GrpB family protein from Halobacteria: a minibinder, mutation by mutation

The most distinctive residue of this site is a tryptophan on a strand of the target, a GrpB family protein from Halobacteria. Two phenylalanines and a histidine lie near it on the strands, and helices and loops with many acidic residues complete the site. The binder is a minibinder of 63 residues. Every structure and every outcome described here is computed, and none is measured.

Target sequence: MVDANDDPIELVPARYDAWRECFVAERDRVSDVLTGASLETTVARIEHVGSTAVPNLAAKDIVDLDIVVADGAVSDVSRAVEFELGGDRIENGDHWQPVFRRETGQRFNDHVFATSSDGWKISVVTRDLLRASPALRTEYETLKRDLTDDHDDLVAYSEGKTVFIERLLEVARTDDDLTFGFPVPTIES

Starting design: MEEEERFEEIKREVEENDLSFREILRLFLEFNREFGLSDSEFIQKVSEVAPEYAGTFYKLNFR

A model of the two together, with the target as the first chain:
Amino acid sequence: MVDANDDPIELVPARYDAWRECFVAERDRVSDVLTGASLETTVARIEHVGSTAVPNLAAKDIVDLDIVVADGAVSDVSRAVEFELGGDRIENGDHWQPVFRRETGQRFNDHVFATSSDGWKISVVTRDLLRASPALRTEYETLKRDLTDDHDDLVAYSEGKTVFIERLLEVARTDDDLTFGFPVPTIES
Amino acid sequence: MEEEERFEEIKREVEENDLSFREILRLFLEFNREFGLSDSEFIQKVSEVAPEYAGTFYKLNFR
């Protein structure tokens, strides 16, 4: 049974290799579904994102996938995933429709994004910067732990994370050694 | 104030005032703090008002 309200609150120690294996298995399940539904040609990429996609980083035990598809295909893809694999699908308009899933005890957030949307781009940039910088990983982990301990935690947590992610995006925009194949978005645009 | 009345106020405020991402985020976080929405309910309400931001809101608000 998959329930979005069942999110674990606490960070667990890094399990990067196991989370990577879970991502590969879920990616393959999704790919099989989309091939069976003749939707495979709509898929631009399937990315492992979020903290579980970063080595040596404590994270919530939920594996995030960004299933990036042609604009106009988001609903067809998210429905096919829900129909064949189960889960709790949110029909969030044309640009992002997640399917919250559990498979053999592992939770997955299968995010179906339109290629033109910024959400998956922010996730990819954030992941790549954290992969490249142990110092940024340490900052992010400390920030998440500190914000989780705050009594006014939801507003402060979200604002603190937003500020940090905006800083990562600015680092990505100004670092001549980093290229992403798309312009790095801003959160407020 | 009732949940639905407050939500309709937020919807009007966003539509009428061309609010920024952070202004919309704060409104929804305060709404959720007051009414205790499930993740699904929160995402659905953000999606109705600011669908372009719902994925980012989810990733920033829920671990």
């Amino acid at each position: 049974m998959v329930d979005a309200n069942d999110d674990p609150i606490e960070l667990v120690p890094a399990r990067y290799d196991a989370w990577r294996e879970c991502f590969v298995a879920e990616r393959d399940r999704v790919s099989d579904v989309l091939t069976g539904a003749s939707l495979e040609t709509t898929v631009a990429r399937i990315e492992h994102v979020g903290s579980t996609a970063v080595p040596n980083l404590a994270a919530k035990d939920i594996v995030d996938l960004d299933i990036v598809v042609a604009d106009g295909a988001v609903s067809d893809v998210s429905r096919a995933v829900e129909f064949e694999l189960g889960g709790d699908r949110i029909e969030n308009g044309d640009h992002w429709q997640p399917v919250f899933r559990r498979e053999t005890g592992q939770r997955f957030n299968d995010h179906v994004f339109a290629t033109s949307s910024d959400g998956w781009k922010i996730s990819v940039v954030t992941r790549d910067l954290l992969r490249a910088s142990p110092a940024l990983r340490t900052e992010y982990e400390t920030l998440k732990r500190d914000l989780t301990d705050d009594h006014d935690d939801l507003v402060a947590y979200s604002e603190g994370k937003t500020v940090f992610i905006e800083r990562l995006l600015e680092v990505a925009r100004t670092d001549d050694d980093l290229t992403f194949g798309f312009p790095v978005p801003t959160i407020e645009s | 104030m009732e949940e639905e009345e407050r939500f309709e106020e937020i919807k009007r405020e966003v539509e009428e005032n061309d609010l920024s991402f952070r202004e919309i985020l704060r409104l929804f976080l305060e709404f959720n703090r007051e009414f205790g929405l499930s993740d699904s309910e929160f995402i659905q309400k953000v999606s109705e008002v600011a669908p372009e931001y719902a994925g980012t809101f989810y990733k920033l608000n829920f671990r």

The tryptophan is W96, and its neighbors are F100, H111 and F113. In the starting model, three binder helices meet the target. Helix 2 runs along the target's V155, S158 and E159 and reaches I187 and E188. Helix 3 lies by the target's D7, D88, I90 and N92. Helix 4 covers W96, and the loop after it ends the chain. Each design below changes the running best, which at first is the starting design.

The first design carries D39N in helix 3 with Y58F and L60Y in helix 4. Its predicted effect is neutral, so the running best stays as it is. D39 sits near the target's D7, an unfavorable pairing of two negative charges, and N39 only grazes the target's N5. F58 keeps the contacts Y58 has with W96, F100 and H111. L60 touches the target's I165 and its backbone hydrogen-bonds to K161, while Y60 lies against S158 and T162 instead. Elsewhere, binder R22 loses its salt bridge with E188 and binder K59 its contact with H111. Perhaps the relief of charge at D7 is offset by these losses.

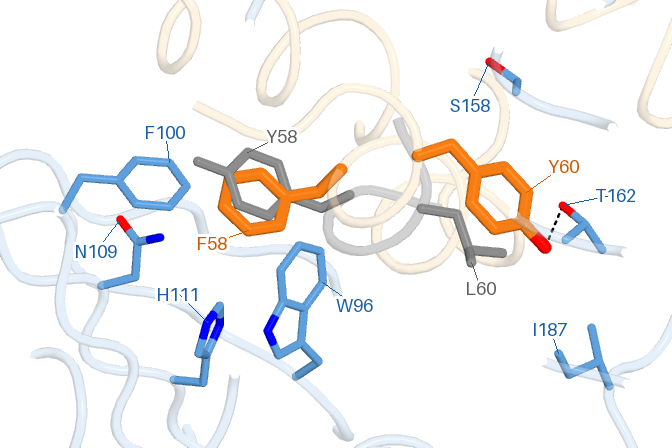
Close-up of L60Y and Y58F, with the old side chains gray, the new ones orange and target residues, including W96, F100, S158 and T162, blue. The close-ups each come from a single predicted structure, whose polar contacts are dashed; the discussion ignores those that don't recur across predictions.

The next design combines Y58P, L60F and F62Y, all in helix 4. The predicted effect is negative, and the mutations are dropped. In the running best, Y58 covers W96, F100 and H111, L60 holds the target's K161 and I165, and F62 makes slight contact with K60 and K161. The model gives no trustworthy placement for the new side chains, so their contacts cannot be compared. Proline tends to disrupt helices, which may be the trouble, though no variant separates it from the other two.

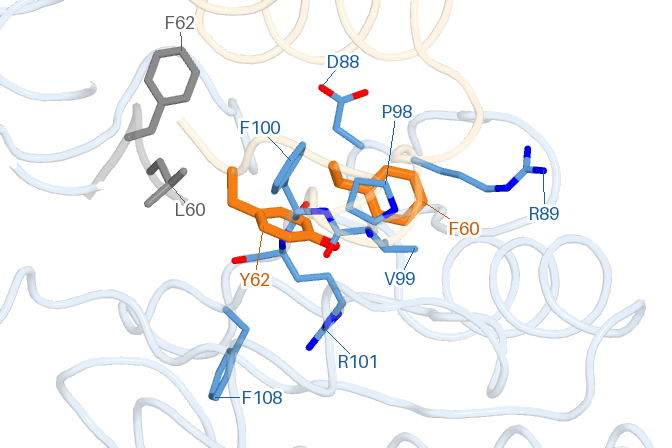
Close-up of L60F and F62Y, the variant laid onto the earlier design's pose, with target residues including F100 and F108.

D39Q in helix 3, L60I in helix 4 and R63Q in the end loop make up the next design. It ranks higher and becomes the running best. Q39 now rests against D7 without a negative charge of its own. I60 keeps the backbone hydrogen bond to K161 and touches T162 rather than I165. R63 lies on the target's Y157 with a backbone hydrogen bond to K60, whereas Q63 reaches G50 and D64 and hydrogen-bonds to D64 and S123. Binder R33 also gains a salt bridge with D153, while R22 loses E188 and K59 loses H111. Removing the charge clash at D7 may help, but D39N removes it too without a gain, so it is unlikely to be the whole story.

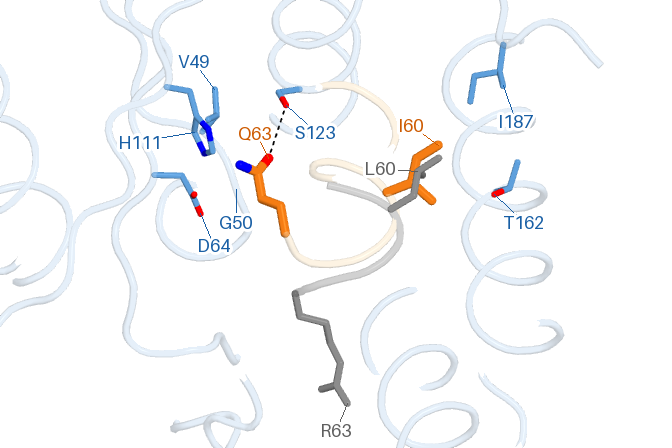
Close-up of R63Q and L60I, the old binder laid onto the new pose, with target residues including G50, D64, S123 and T162.

The next design pairs E30K in helix 2 with Q63I in the end loop. Computed binding goes down, and the running best is unchanged. E30 has only a slight contact with the target's V155, while Q63 has its hydrogen bonds to D64 and S123. The model does not place either new side chain reliably. Isoleucine cannot form the side-chain hydrogen bonds that glutamine makes, a possible cause that the pairing with E30K leaves unproven.

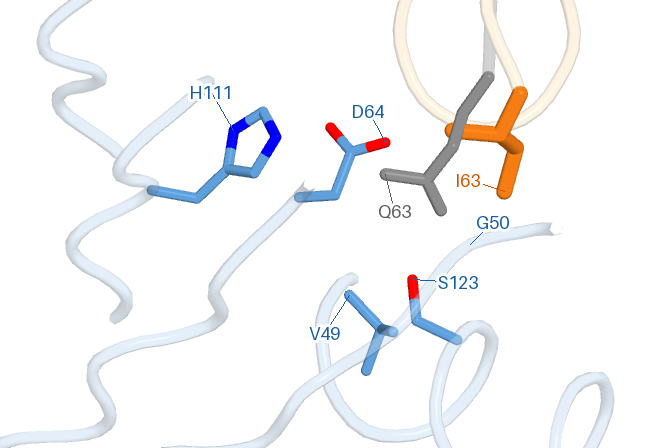
Close-up of Q63I, with target residues including G50, D64 and S123.

K59I, in helix 4, is tested alone. The modelled interaction gets stronger, and I59 joins the running best. K59 forms a salt bridge with the target's D66 and a hydrogen bond to S123, and it also touches F113, G119 and S123. I59 gives up both polar links and keeps all three contacts. The likely reason is that a greasy side chain suits the surface beside F113 better than a charged one.

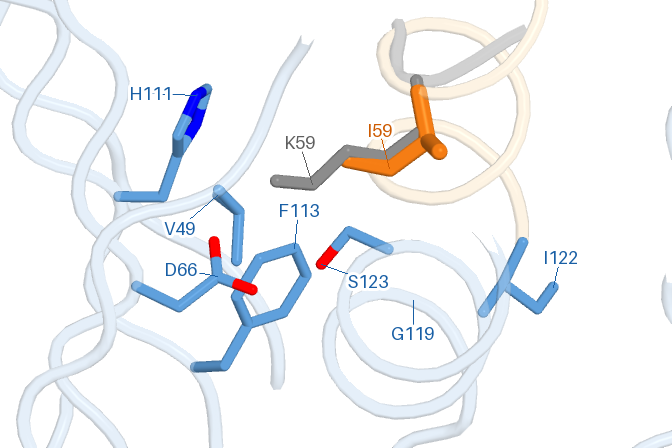
Close-up of K59I, with target residues including D66, F113, G119 and S123.

Two helix 4 mutations, G55A and Y58W, come next. Together they are predicted to be beneficial, and both are carried forward. G55 has little contact with W96 and F113, and A55 rests against both. W58 keeps the contacts with W96, F100 and H111 but loses the hydrogen bond that Y58 makes to the target's N109. Nearby, binder T56 gains I187 and I59 lets go of F113. Extra nonpolar surface around W96 is a plausible source of the gain, which cannot be divided between the two.

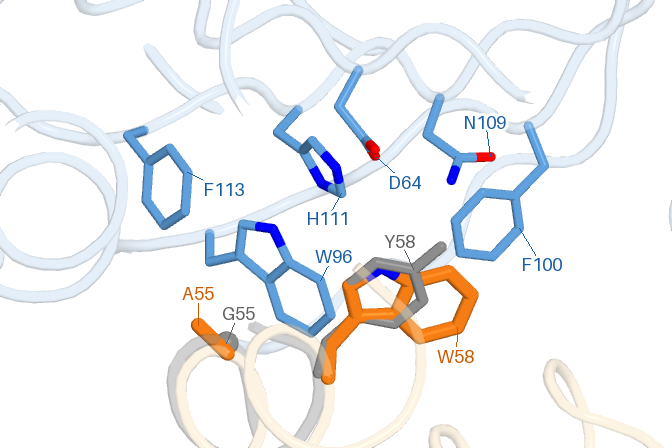
Close-up of Y58W and G55A, with target residues including W96, F100, H111 and F113.

The next design has P51L and A55K, both in helix 4. It ranks far lower, and the running best stands. The backbone of P51 hydrogen-bonds to the target's N92, and L51 keeps just a light touch there. A55 lies against W96 and F113, but K55 finds no lasting contact. The whole binder moves in the model: R22 now meets V155 and E159, while F21 loses I187, R26 loses its salt bridge with E159, and L29 loses S158. A long, charged lysine probably fits poorly against two aromatic rings, though P51L may share the blame.

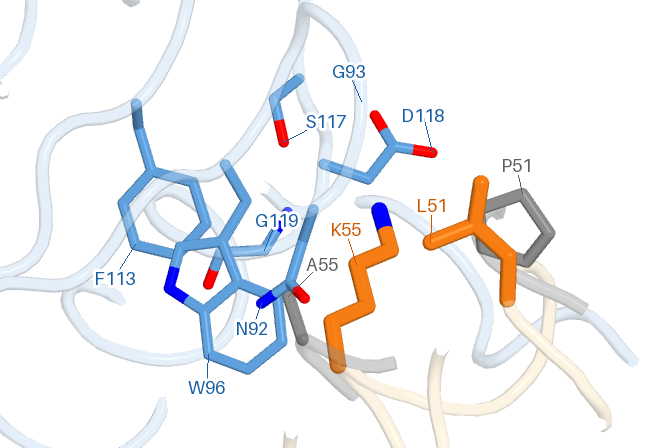
Close-up of A55K and P51L, with target residues including N92, W96 and F113.

S40K in helix 3 and T56I in helix 4 form the next design. Its predicted effect is positive, and it becomes the running best. S40 only brushes the target's V2 and I90. K40 lies along D88 and I90 and makes a salt bridge with D88. At the other position, T56 touches I187, and I56 turns to I122 instead. The opposite charges of K40 and D88 offer a sensible explanation, but T56I may contribute as well.

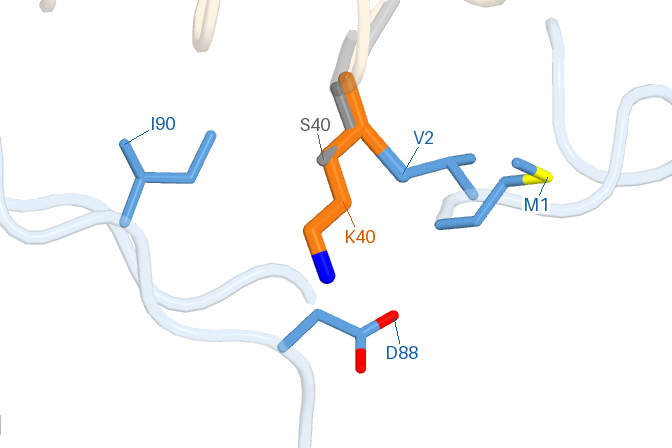
Close-up of S40K, with target residues V2, D88 and I90 among those drawn.

The next design changes one residue of helix 4, I60D. The modelled interaction gets much weaker, and I60 stays. I60 rests on the target's S158 and T162, and its backbone hydrogen-bonds to K161. D60 keeps T162, adding a hydrogen bond to it, but loses S158 and the link to K161. New contacts appear elsewhere, from I43 to F100, I56 to I187 and Q63 to H111, without making up the difference. A charged side chain is probably a poor replacement for a greasy one here.

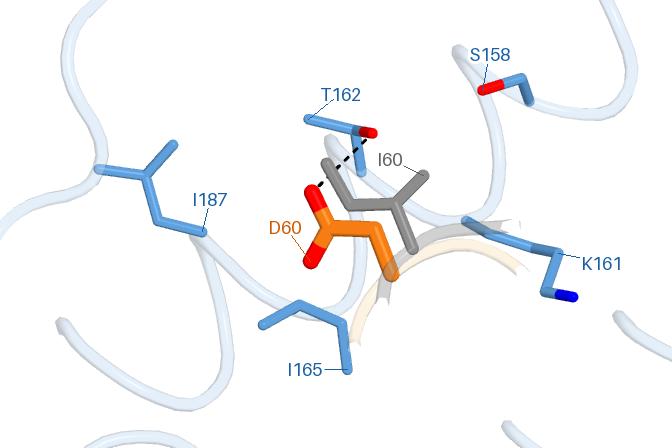
Close-up of I60D, with target residues including S158, K161 and T162.

L25Q in helix 2, E41Y in helix 3 and Q63D in the end loop are tried together. Computed binding goes down, so none is kept. L25 lightly touches S158 and T162, and Q25 hydrogen-bonds to T162. E41 grazes the target's M1, and Y41 has no lasting contact. Q63 lies against G50 and D64. D63 keeps G50 and gains hydrogen bonds to S51 and Y140, plus one from its own backbone to K161, yet it also brings a negative charge close to D64. I56 and I60 gain contacts with I187 and K161, while P51 loses its bond to N92. Repulsion between D63 and D64 may outweigh the new bonds, but the other mutations cloud the reading.

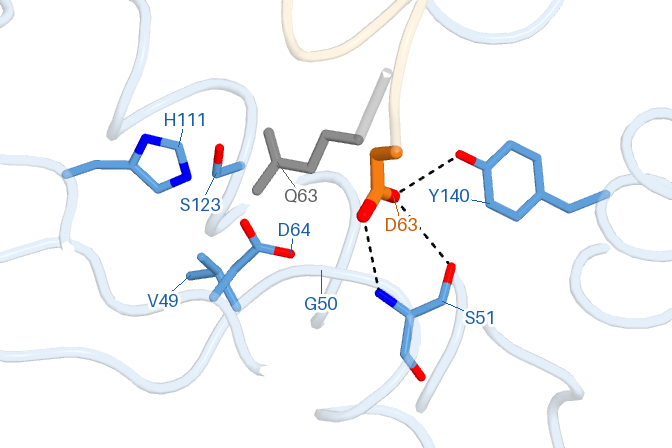
Close-up of Q63D, with target residues including G50, S51, D64 and Y140.

A single mutation in helix 3, I43L, makes the next design. It ranks lower, and I43 remains. I43 sits on the target's I90 and W96. L43 keeps both and adds F100, and I60 gains K161. The contacts do not explain the loss; the two side chains have the same size but different shapes, and the site may be sensitive to that.

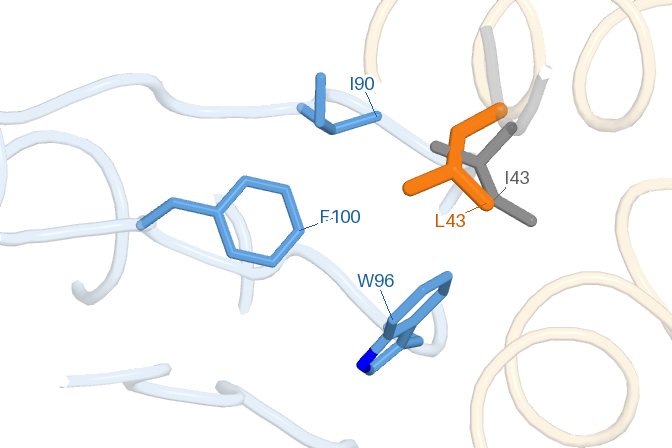
Close-up of I43L, with target residues I90, W96 and F100.

F21Y in helix 2 is joined by Q63G in the end loop. The pair is predicted to be strongly deleterious, and the running best holds. Y21 keeps the contacts of F21 with the target's I187 and E188. Q63 rests against G50 and D64, but G63 barely meets K161. Glycine has no side chain with which to replace those contacts, which may account for much of the drop, although F21Y is not cleared.

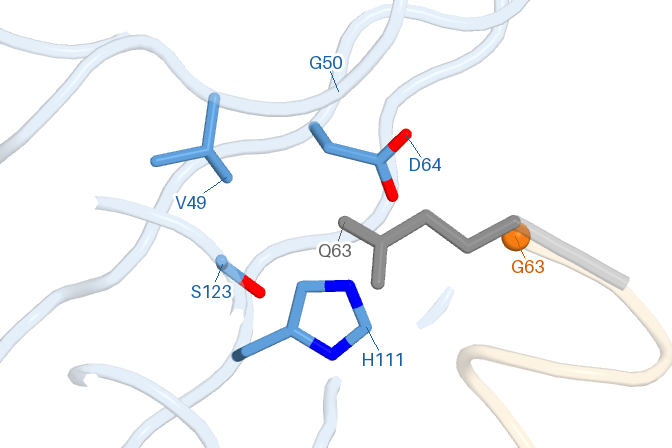
Close-up of Q63G, with target residues including G50, D64 and S123.

The next design changes three positions in helix 2, with L29V, N32Y and R33E. The predicted effect is positive, and all three enter the running best. V29 keeps the contacts of L29 with the target's L154, V155 and S158. N32 makes slight contact with L154, and Y32 lies firmly against it. R33 has a salt bridge with D153 and a side-chain hydrogen bond to the backbone of D152. E33 gives these up, touching L154 and hydrogen-bonding to its backbone. The aromatic ring of Y32 on a greasy leucine may help, though the three are never separated.

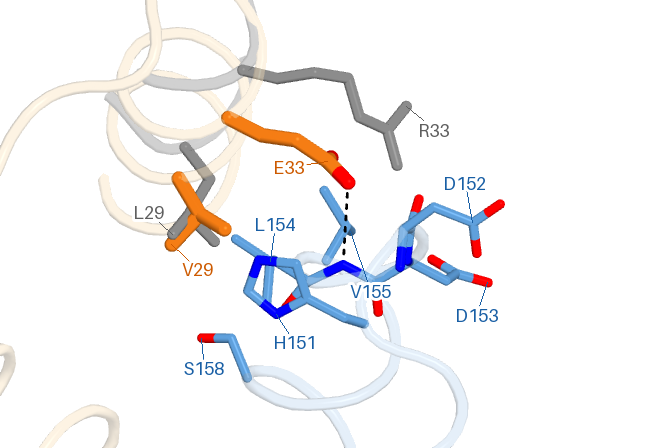
Close-up of R33E and L29V, with target residues including D152, D153, L154 and V155.

S38A, in the loop before helix 3, and S47Y, in helix 3, follow. The modelled interaction gets weaker, and both are set aside. S38 is only just in reach of D7, and A38 is no closer to N5. S47 touches N92 and hydrogen-bonds to it, whereas Y47 covers N92 and G93 without that bond. I56 gains I187, but the backbone hydrogen bonds from Q39 to D7 and from P51 to N92 disappear. Tyrosine may simply be too bulky where serine fits, though S38A changes at the same time.

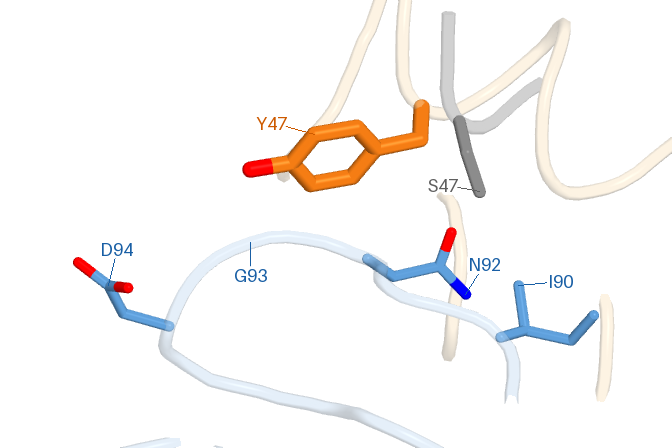
Close-up of S47Y, with target residues I90, N92 and G93 among those drawn.

The next design takes K40I in helix 3 and I59G in helix 4. It ranks lower, leaving the running best in place. K40 touches D88 and F100 and holds its salt bridge with D88, while I40 meets I90 and F100. I59 lies on G119, and G59 has only a faint contact with K161. Q63 gains a hydrogen bond to D64, but Q39 loses D7 and W58 loses H111. Isoleucine cannot pair with the charge of D88, one likely cost beside whatever I59G adds.

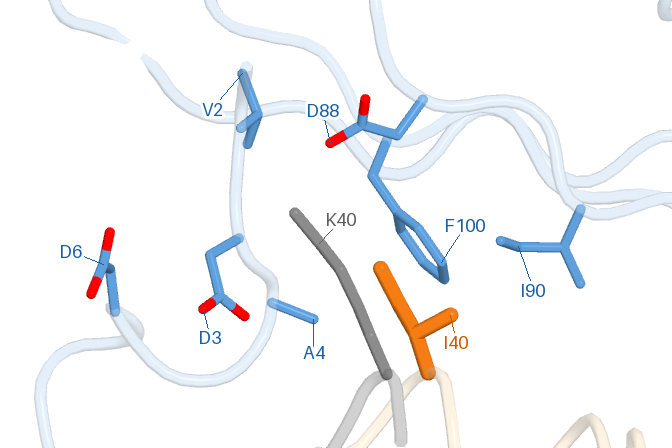
Close-up of K40I, with target residues including D88, I90 and F100.

R26G in helix 2, Q39R in helix 3 and A55T in helix 4 come as a set. Computed binding goes down sharply, and nothing is carried forward. R26 rests on V155 and forms a salt bridge with E159, but G26 scarcely reaches V155. Q39 touches D7 and holds it with a backbone hydrogen bond, whereas R39 comes near the positive charge of the target's R107. T55 keeps both W96 and F113. E30, S38 and I56 gain V155, D3 and I187, and I43 loses I90. Losing the charge pair with E159 is a plausible main cost, but the set does not isolate it.

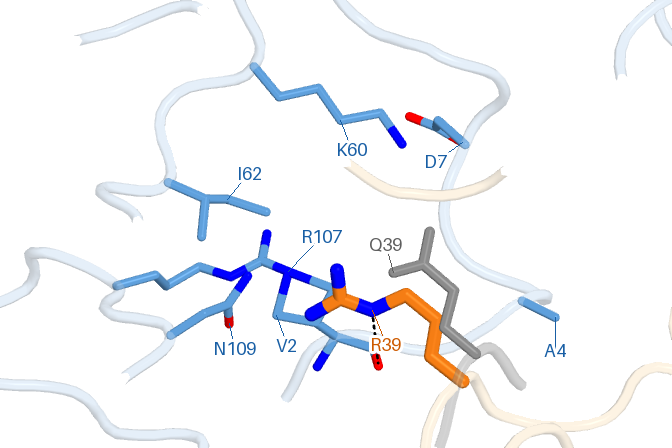
Close-up of Q39R, with target residues including D7, R107 and N109.

Another design combines E33Y in helix 2, I59Q in helix 4 and Q63R in the end loop. It is predicted to be deleterious, and the running best is kept. Y33 stays on L154 but loses the hydrogen bond to its backbone. I59 rests on G119, while Q59 hydrogen-bonds to the backbone of G119 and to S123. R63 keeps G50 and D64, adding a salt bridge with D64 and hydrogen bonds to H111 and S123. I43 and W58 gain F100 and N109, but Y32 loses L154 and Q39 its bond to D7. The many new polar contacts do not explain a loss; perhaps position 59 is better left greasy, as K59I suggests.

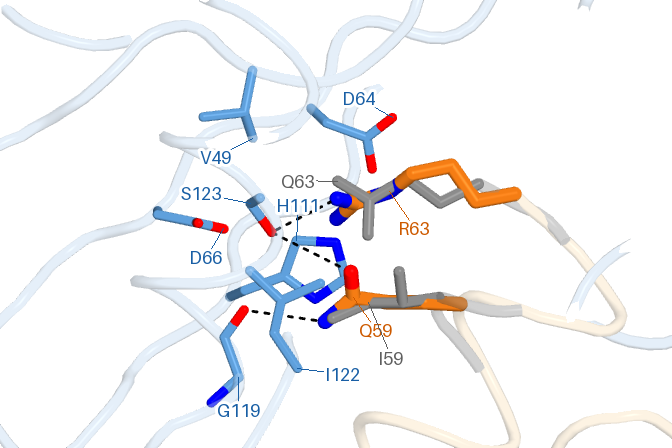
Close-up of Q63R and I59Q, with target residues including D64, H111, G119 and S123.

The overall best is therefore the design that takes in L29V, N32Y and R33E on top of the earlier gains. It ranks far higher than the starting design, and its interface is modelled with confidence.

Final design: MEEEERFEEIKREVEENDLSFREILRLFVEFYEEFGLSQKEFIQKVSEVAPEYAAIFWIINFQ

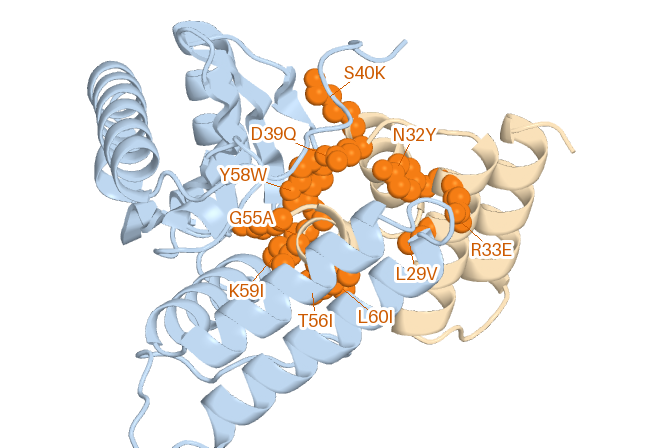
The whole final complex, with the target pale blue, the binder pale orange and the side chains that differ from the start shown as orange spheres.

What the predictions favor begins with a nonpolar center on helix 4. Position 58 seems to want a large aromatic side chain over W96, F100 and H111, and proline is best avoided. Position 55 favors a small alanine; lysine and threonine appear only in designs that fall far behind, each with other mutations. The clearest evidence is for isoleucine at 59 over lysine, at 60 over aspartate and at 43 over leucine, because each of those comparisons changes one residue.

Around that center, charge should complement the target. Lysine at 40 faces D88 and arginine at 26 faces E159, and designs that lose either rank lower, though never through that change alone. Beside D7, uncharged glutamine at 39 is the choice carried forward, while asparagine comes out neutral in its set and arginine sits in a much weaker one. At 63, glutamine is kept over isoleucine, aspartate, glycine and arginine, always with other mutations alongside. Serine at 47 and proline at 51 look worth keeping by N92, with the same doubt. Along L154, valine at 29, tyrosine at 32 and glutamate at 33 are favored as a group. A new hydrogen bond or salt bridge is no guarantee of a better prediction, so avoid trading a well-placed greasy side chain for one.